The binder covered a patch of carbonic anhydrase made up of a strand near the end of the chain, the loop leading into that strand, and parts of two helices. The surface mixed small nonpolar side chains and exposed backbone with charged aspartates and arginines.

The target sequence: MKDLAAGNARHVRGVQTCTDFLANRAALAKGQHPVAIVLACADSRVAPEYVFDQAPGRLFIVRVAGNFVDEEGLASMEYAVEHLGVPVIFVLGHSNCGALTAAVAVEQKHEPLPGHLPALVEHLSAPVRTALAANPADPLAAAIRQNVVYSMDRLAKERSLVSSAIAEGKVRIAGGVYDLVTGDVAFMGS

The starting design, a 66-residue minibinder: DDDDEIVRVFFDYYKKQLPDLKSVELESDDGYTIRLRDRNGKLILVFYYETKEELDASLARLRAAQ

Folding the sequences together gives this model.
Amino acid sequence: MKDLAAGNARHVRGVQTCTDFLANRAALAKGQHPVAIVLACADSRVAPEYVFDQAPGRLFIVRVAGNFVDEEGLASMEYAVEHLGVPVIFVLGHSNCGALTAAVAVEQKHEPLPGHLPALVEHLSAPVRTALAANPADPLAAAIRQNVVYSMDRLAKERSLVSSAIAEGKVRIAGGVYDLVTGDVAFMGS
Amino acid sequence: DDDDEIVRVFFDYYKKQLPDLKSVELESDDGYTIRLRDRNGKLILVFYYETKEELDASLARLRAAQ
Repeated sequence: MKDLAAGNARHVRGVQTCTDFLANRAALAKGQHPVAIVLACADSRVAPEYVFDQAPGRLFIVRVAGNFVDEEGLASMEYAVEHLGVPVIFVLGHSNCGALTAAVAVEQKHEPLPGHLPALVEHLSAPVRTALAANPADPLAAAIRQNVVYSMDRLAKERSLVSSAIAEGKVRIAGGVYDLVTGDVAFMGS
Repeated sequence: DDDDEIVRVFFDYYKKQLPDLKSVELESDDGYTIRLRDRNGKLILVFYYETKEELDASLARLRAAQ
């Protein structure tokens, strides 16, 4: 956890310390030893290695638009916990998330969505409804935060190899929201 | 750069998206930890900095974004 916070503070300053990616390729080809799993949005502005100033091999990244848990994402995280021994899962939301924007619009206005977007935002419907039920002044910001909390809660409580590892004290779970304007990650208090 | 100014900058920025925000607390024992709590005392958000330089960089960005 301190490594992620320190790396983000460097990112906010515009400092990058993990820039020699090519020199380490041979060692990385032999194995990986990530210090954290990051569940993040696929948003092109959110690059976890830059956000946390971490070199290749340090983060096991699971990405999907809206940073939600699905079966494939859960399987990826189970792999990292069981086979790579990764001790931390960090759920990373971000400000102005397009997927959460769409999910809020669906919930408030029943907006129709094309293609497979209805299936995508369905994964977000529960945390969005919870956030909106509180009648928040900023519905999107509330939904983004609630989605992080909801995902952390699901990973900790729904039966899986991840929840077992958390219950055994082998894995810690944390979460936060990346501010696209300031570069800060605000960590969830729980 | 006194503690009250740090607290005010974080409060002013985050109050807009967190209307239930009641307090901002700065702890500076081992690095800098800033804790945001609601009216029930529940911890909402936390920020961590190892040095004053890191905290000052964040403050500058928060001021500029307002």

The binder's third strand lay along the target's strand, with backbone hydrogen bonds to target Phe187 and Gly189, and its two helices made contacts on either side. Each mutant was built from, and compared with, the best design so far, called the incumbent. All structures and effects came from comparing computed models, and none was measured.

## Mutant 1: positions 18, 45 and 57

The binder received phenylalanine in place of Leu18, methionine in place of Leu45 and proline in place of Ala57. Computed binding went down sharply, and the starting design remained the incumbent.

The original residues had rested against target Arg145, Ala186 and Arg13, respectively. The mutant could not be placed reliably on the target, so its new contacts were unknown. Position 57 lay in the second helix, and proline, which lacks a backbone amide hydrogen, tends to break helices. That made it a plausible culprit, though the three substitutions were not separated.

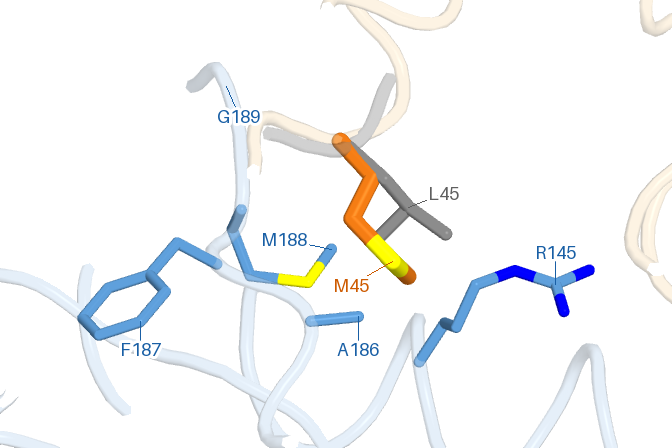
Methionine (orange) in place of binder Leu45 (gray), overlaid on the earlier pose, with target Arg145 and Ala186 through Gly189 in blue. Only one of the repeated predictions is pictured each time, with dashes for its possible hydrogen bonds; the discussion ignores those that don't recur across predictions.

## Mutant 2: positions 43 and 47

With valine in place of Leu43 and alanine in place of Phe47, the design was expected to be a much weaker binder and was dropped.

Binder Leu43 had touched target Gly189, while Phe47 had spread across target Asp184, Val185 and Ala186. No dependable binding arrangement emerged for the mutant. Both side chains shrank, and losing the broad ring may have left the target's strand poorly covered.

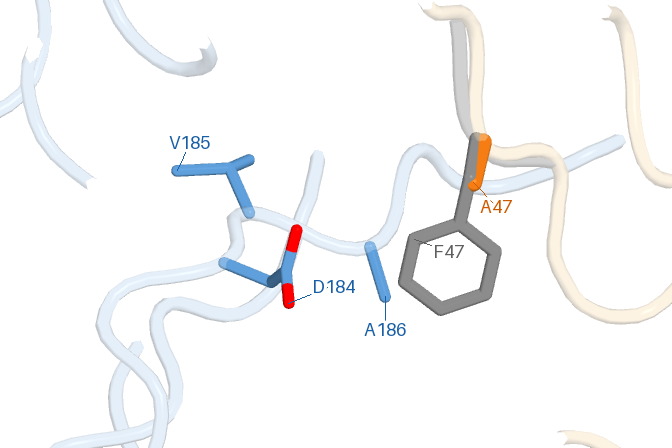
Alanine in place of binder Phe47, superimposed on the earlier pose beside target Asp184, Val185 and Ala186.

## Mutant 3: positions 42, 45 and 53

This mutant carried asparagine in place of Lys42, glutamate in place of Leu45 and alanine in place of Glu53. Its computed binding fell steeply, leaving the incumbent unchanged.

Binder Lys42 had made no consistent contact, Glu53 had only grazed target Arg13, and Leu45 had sat against target Ala186. The mutant's position on the target was uncertain. Burying a carboxylate against an alanine would be costly, so Glu45 was a suspect, but the other two substitutions could have contributed.

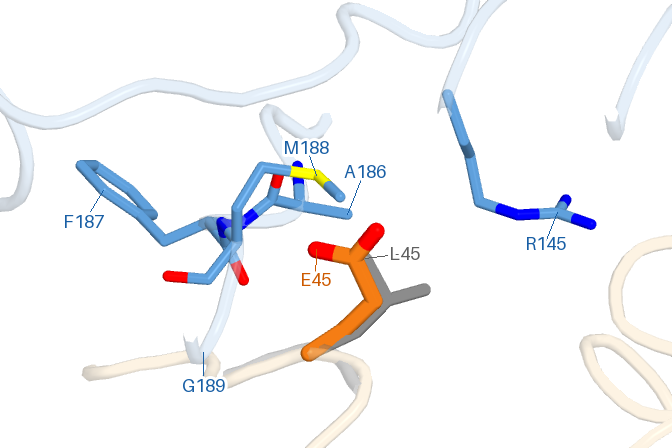
Glutamate in place of binder Leu45, overlaid on the earlier pose near target Arg145, Ala186 and Met188.

## Mutant 4: position 17

Tyrosine in place of Gln17, in the binder's first helix, gave what was expected to be a far weaker binder. It was not kept.

The glutamine had formed a hydrogen bond with target Arg145, and without it the model found no convincing complex. Tyrosine can also form hydrogen bonds, but its hydroxyl sits beyond a rigid ring, which perhaps did not fit where the flexible amide had.

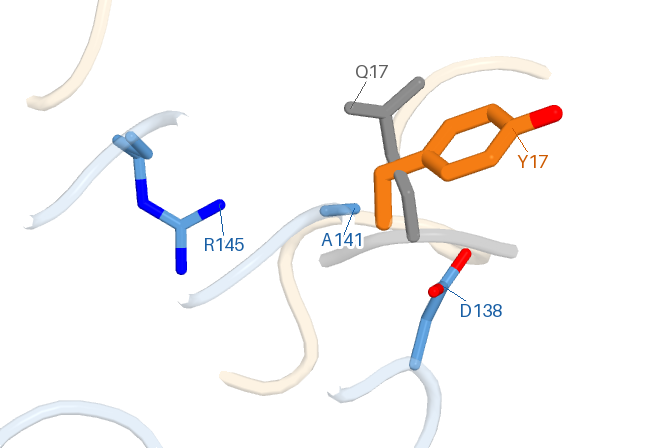
Tyrosine in place of binder Gln17, with target Asp138, Ala141 and Arg145.

## Mutant 5: position 47

With histidine in place of Phe47, computed binding went down heavily, and the incumbent stood.

The phenylalanine had covered target Asp184, Val185 and Ala186, whereas the mutant had no trustworthy placement. Histidine preserved a flat ring but was smaller and more polar. This single substitution suggested that the site needed a nonpolar surface and that a ring alone was not enough.

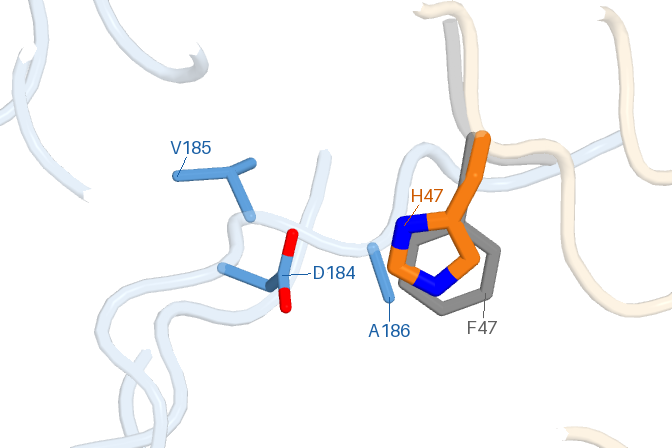
Histidine in place of binder Phe47, set onto the earlier pose with target Asp184, Val185 and Ala186.

## Mutant 6: positions 45, 50 and 61

The binder received tyrosine in place of Leu45, aspartate in place of Glu50 and lysine in place of Arg61. It was expected to be a much stronger binder and became the incumbent, carrying all three forward.

Where Leu45 had reached only target Ala186, Tyr45 also lay against target Arg145, Val177 and Met188. Binder Asp50, like the glutamate, merely brushed target Ala6. Lys61 still touched target Thr182 but lost the arginine's contact with target Val12, including a hydrogen bond to its backbone. Nearby, binder Ile44 came against target Arg145 as Leu18 left it.

The tyrosine's wider coverage was the likeliest source of the gain, though it was never tested alone. An aromatic ring suits both nonpolar side chains and the long stem of an arginine.

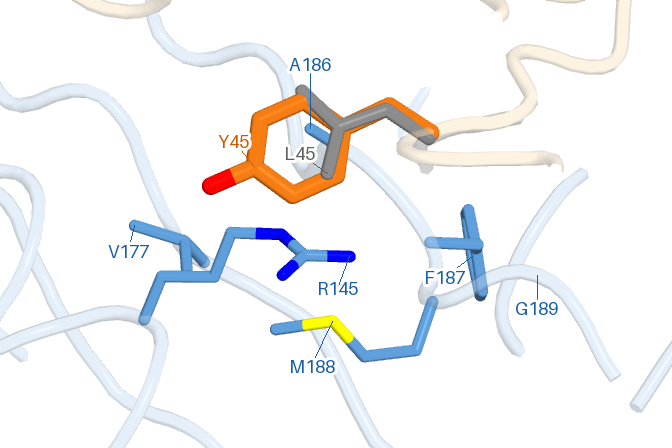
Tyrosine in place of binder Leu45, among target Arg145, Val177, Ala186 and Met188.

## Mutant 7: positions 6 and 54

Alanine in place of Ile6 came together with serine in place of Glu54. Computed binding went up, and this mutant took over as the incumbent.

Binder position 6 made no regular contact before or after. Glu54 had touched target Ala9 and Arg13 and formed a salt bridge with the arginine, while Ser54 offered it just a hydrogen bond. The contacts did not readily explain the gain. A smaller residue may have let the second helix settle better, or position 6 may have acted through the binder's fold.

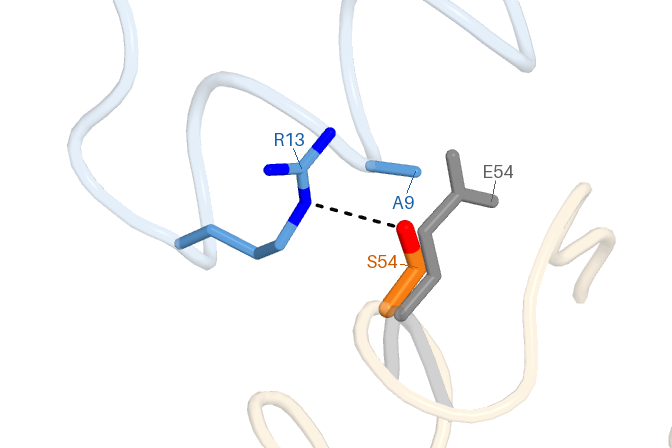
Serine in place of binder Glu54, facing target Ala9 and Arg13.

## Mutant 8: positions 54 and 57

Tyrosine in place of Ser54, paired with leucine in place of Ala57, sent computed binding far down. Neither was retained.

Binder Ser54 had hydrogen-bonded to target Arg13, and Ala57 had nestled against the same residue. The mutant yielded no reliable complex. Two larger side chains on one face of the helix probably crowded the arginine, although their separate effects were unknown.

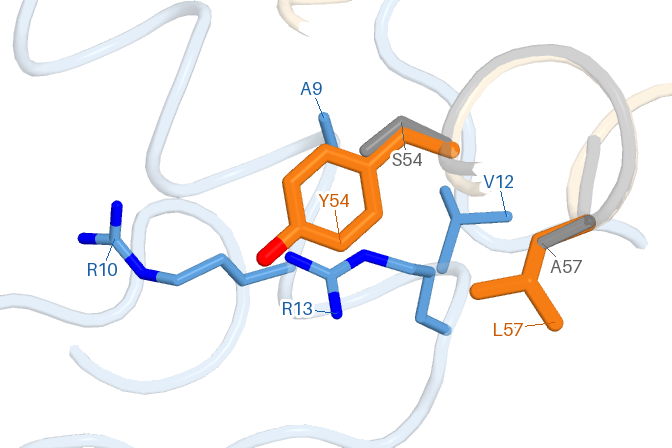
Tyrosine and leucine in place of binder Ser54 and Ala57, overlaid on the earlier pose with target Ala9, Arg10, Val12 and Arg13.

## Mutant 9: positions 43 and 47

A design with methionine in place of Leu43 and valine in place of Phe47 was expected to be a weaker binder, so the incumbent stayed.

Binder Met43 preserved the contact with target Gly189. Val47 touched target Asp184 and Ala186 but missed Val185, which the phenylalanine had reached. Binder Ser54 gained contact with target Ala9, including a hydrogen bond to its backbone, yet this evidently did not compensate. The result fitted a preference for a large nonpolar residue at 47, though the methionine may have shared the cost.

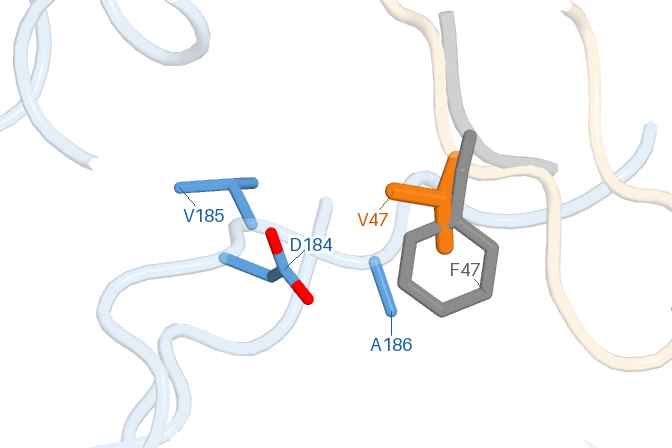
Valine in place of binder Phe47, against target Asp184, Val185 and Ala186.

## Mutant 10: position 19

Isoleucine in place of Pro19 was expected to make a far weaker binder and was set aside.

This binder loop residue had only skimmed target Ala137, yet the mutant could not be positioned with confidence. So light a contact hardly explained the loss. Proline restricts the backbone, and it may have held the loop after the first helix in a useful shape.

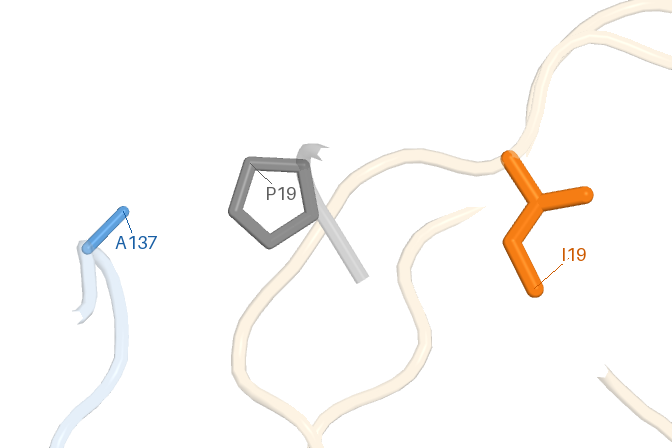
Isoleucine in place of binder Pro19, superimposed on the earlier pose near target Ala137.

## Mutant 11: position 57

With tyrosine in place of Ala57, computed binding went down, and the incumbent kept its alanine.

Both residues lay against target Arg13, so the ring brought bulk without a new partner. The contacts gave no direct reason for the decline, but a preference for a small, helix-friendly residue would fit this result and the earlier mutants containing proline or leucine here.

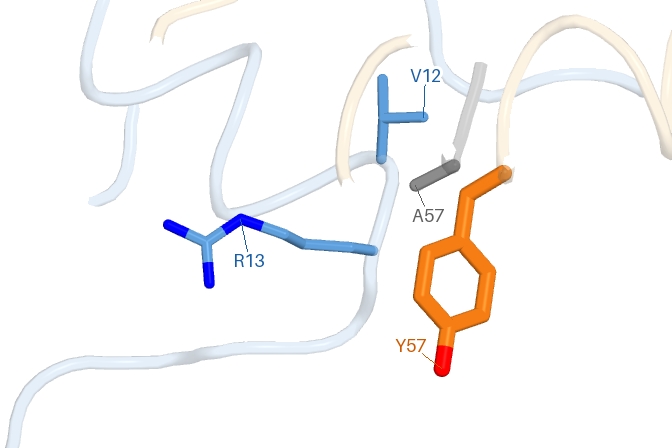
Tyrosine in place of binder Ala57, beside target Val12 and Arg13.

## Mutant 12: position 49

Lysine in place of Tyr49, on the binder's third strand, produced an expected stronger binder, which became the incumbent.

The tyrosine had hydrogen-bonded to target Asp184, and the lysine formed a salt bridge with it instead. As the only substitution, it could be credited with the gain, most likely because a flexible, positively charged side chain complemented the carboxylate better than a neutral hydroxyl.

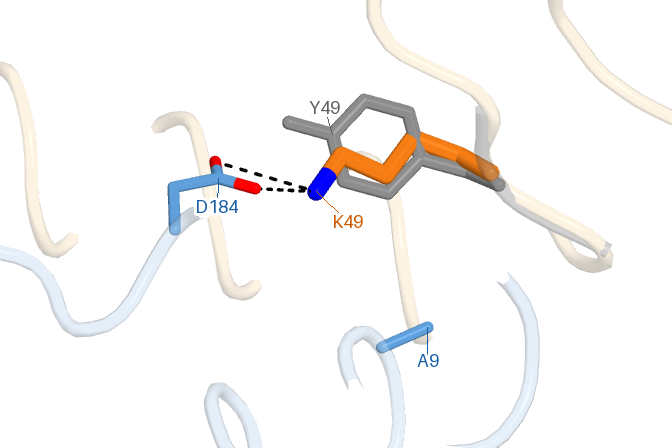
Lysine in place of binder Tyr49, with target Ala9 and Asp184.

## Mutant 13: position 44

Valine in place of Ile44 left computed binding about the same, and the incumbent was retained.

Binder Ile44 had rested against target Arg145 and hydrogen-bonded to it through its own backbone. Val44 lost both contacts but kept the backbone pairing with target Gly189. That pairing seemed the more important role, and either branched side chain suited a strand.

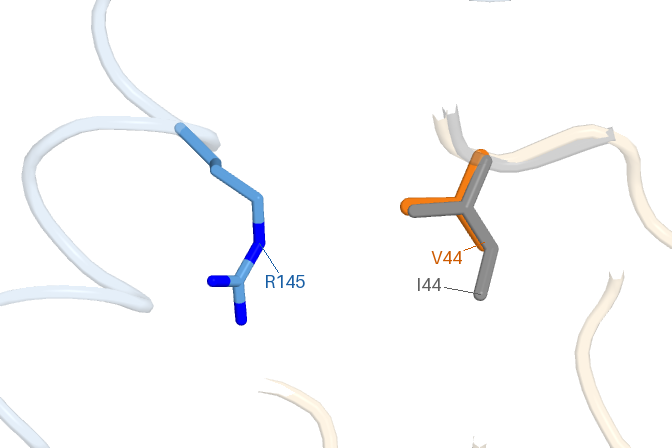
Valine in place of binder Ile44, near target Arg145.

## Mutant 14: position 61

Computed binding was essentially unchanged with glutamine in place of Lys61, so the lysine stayed.

Both side chains reached from the binder's second helix to target Thr182. The positive charge apparently added little against this neutral residue.

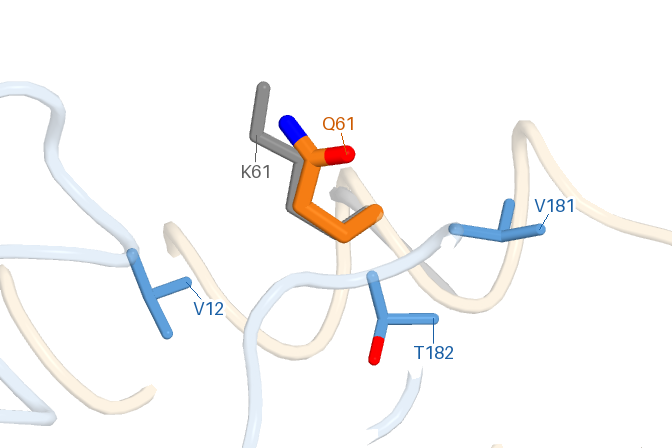
Glutamine in place of binder Lys61, with target Val12, Val181 and Thr182.

## Mutant 15: positions 14 and 62

Tryptophan in place of Tyr14 was combined with alanine in place of Leu62. The design was expected to be a much weaker binder, and the incumbent held.

Binder Trp14 pressed against target Asp179, which the tyrosine had only grazed. Position 62 remained in faint contact with target Thr182, and binder Ser54 moved closer against target Arg13. These contacts did not account for the loss. Either substitution might have disturbed the binder's own packing.

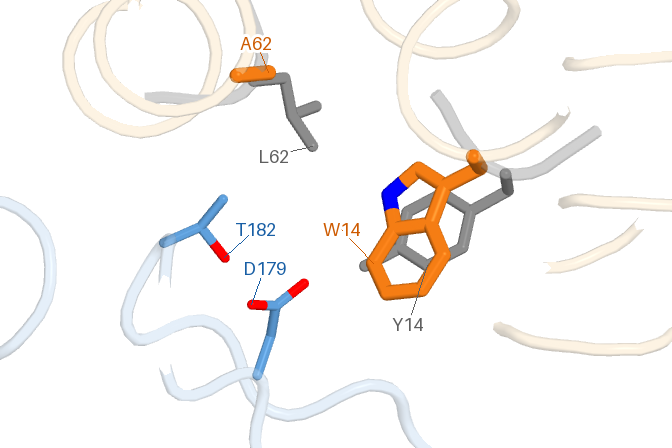
Tryptophan and alanine in place of binder Tyr14 and Leu62, with target Asp179 and Thr182.

## The resulting design

The best design overall was mutant 12: DDDDEAVRVFFDYYKKQLPDLKSVELESDDGYTIRLRDRNGKLIYVFYKDTKESLDASLAKLRAAQ

It differed from the start by Ala6, Tyr45, Lys49, Asp50, Ser54 and Lys61. It was expected to be a much stronger binder, and its interface was modelled with confidence.

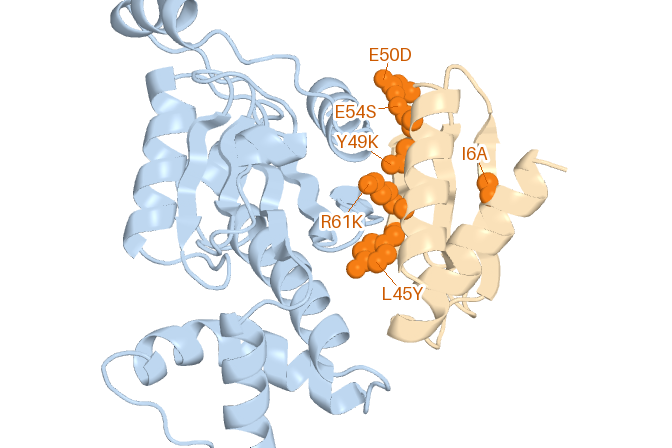
The final complex, with the target in pale blue, the binder in pale orange and the side chains that differ from the start as orange spheres.

The predictions favored an interface built on the binder's third strand, with the backbones of positions 44 and 46 paired to target Gly189 and Phe187. Along it they favored tyrosine at 45 across target Arg145, Val177, Ala186 and Met188, phenylalanine at 47 over target Asp184 through Ala186, and lysine at 49 opposite target Asp184. Binder Tyr48, never varied, covered target Ala5 and Phe187.

On the second helix they favored small residues at 54 and 57 facing target Arg13, which also formed a salt bridge with binder Glu53. Binder Ser58 and Tyr13, both left untested, hydrogen-bonded to target Asp184 and Asp179, respectively. Position 44 tolerated valine, and position 61 tolerated glutamine.

The models argued against a smaller or more polar residue at 47, bulk at 57, tyrosine at 17 and isoleucine at 19. With less certainty, because each came with other substitutions, they also disfavored glutamate at 45, tyrosine at 54, proline at 57, and the pairing of tryptophan at 14 with alanine at 62.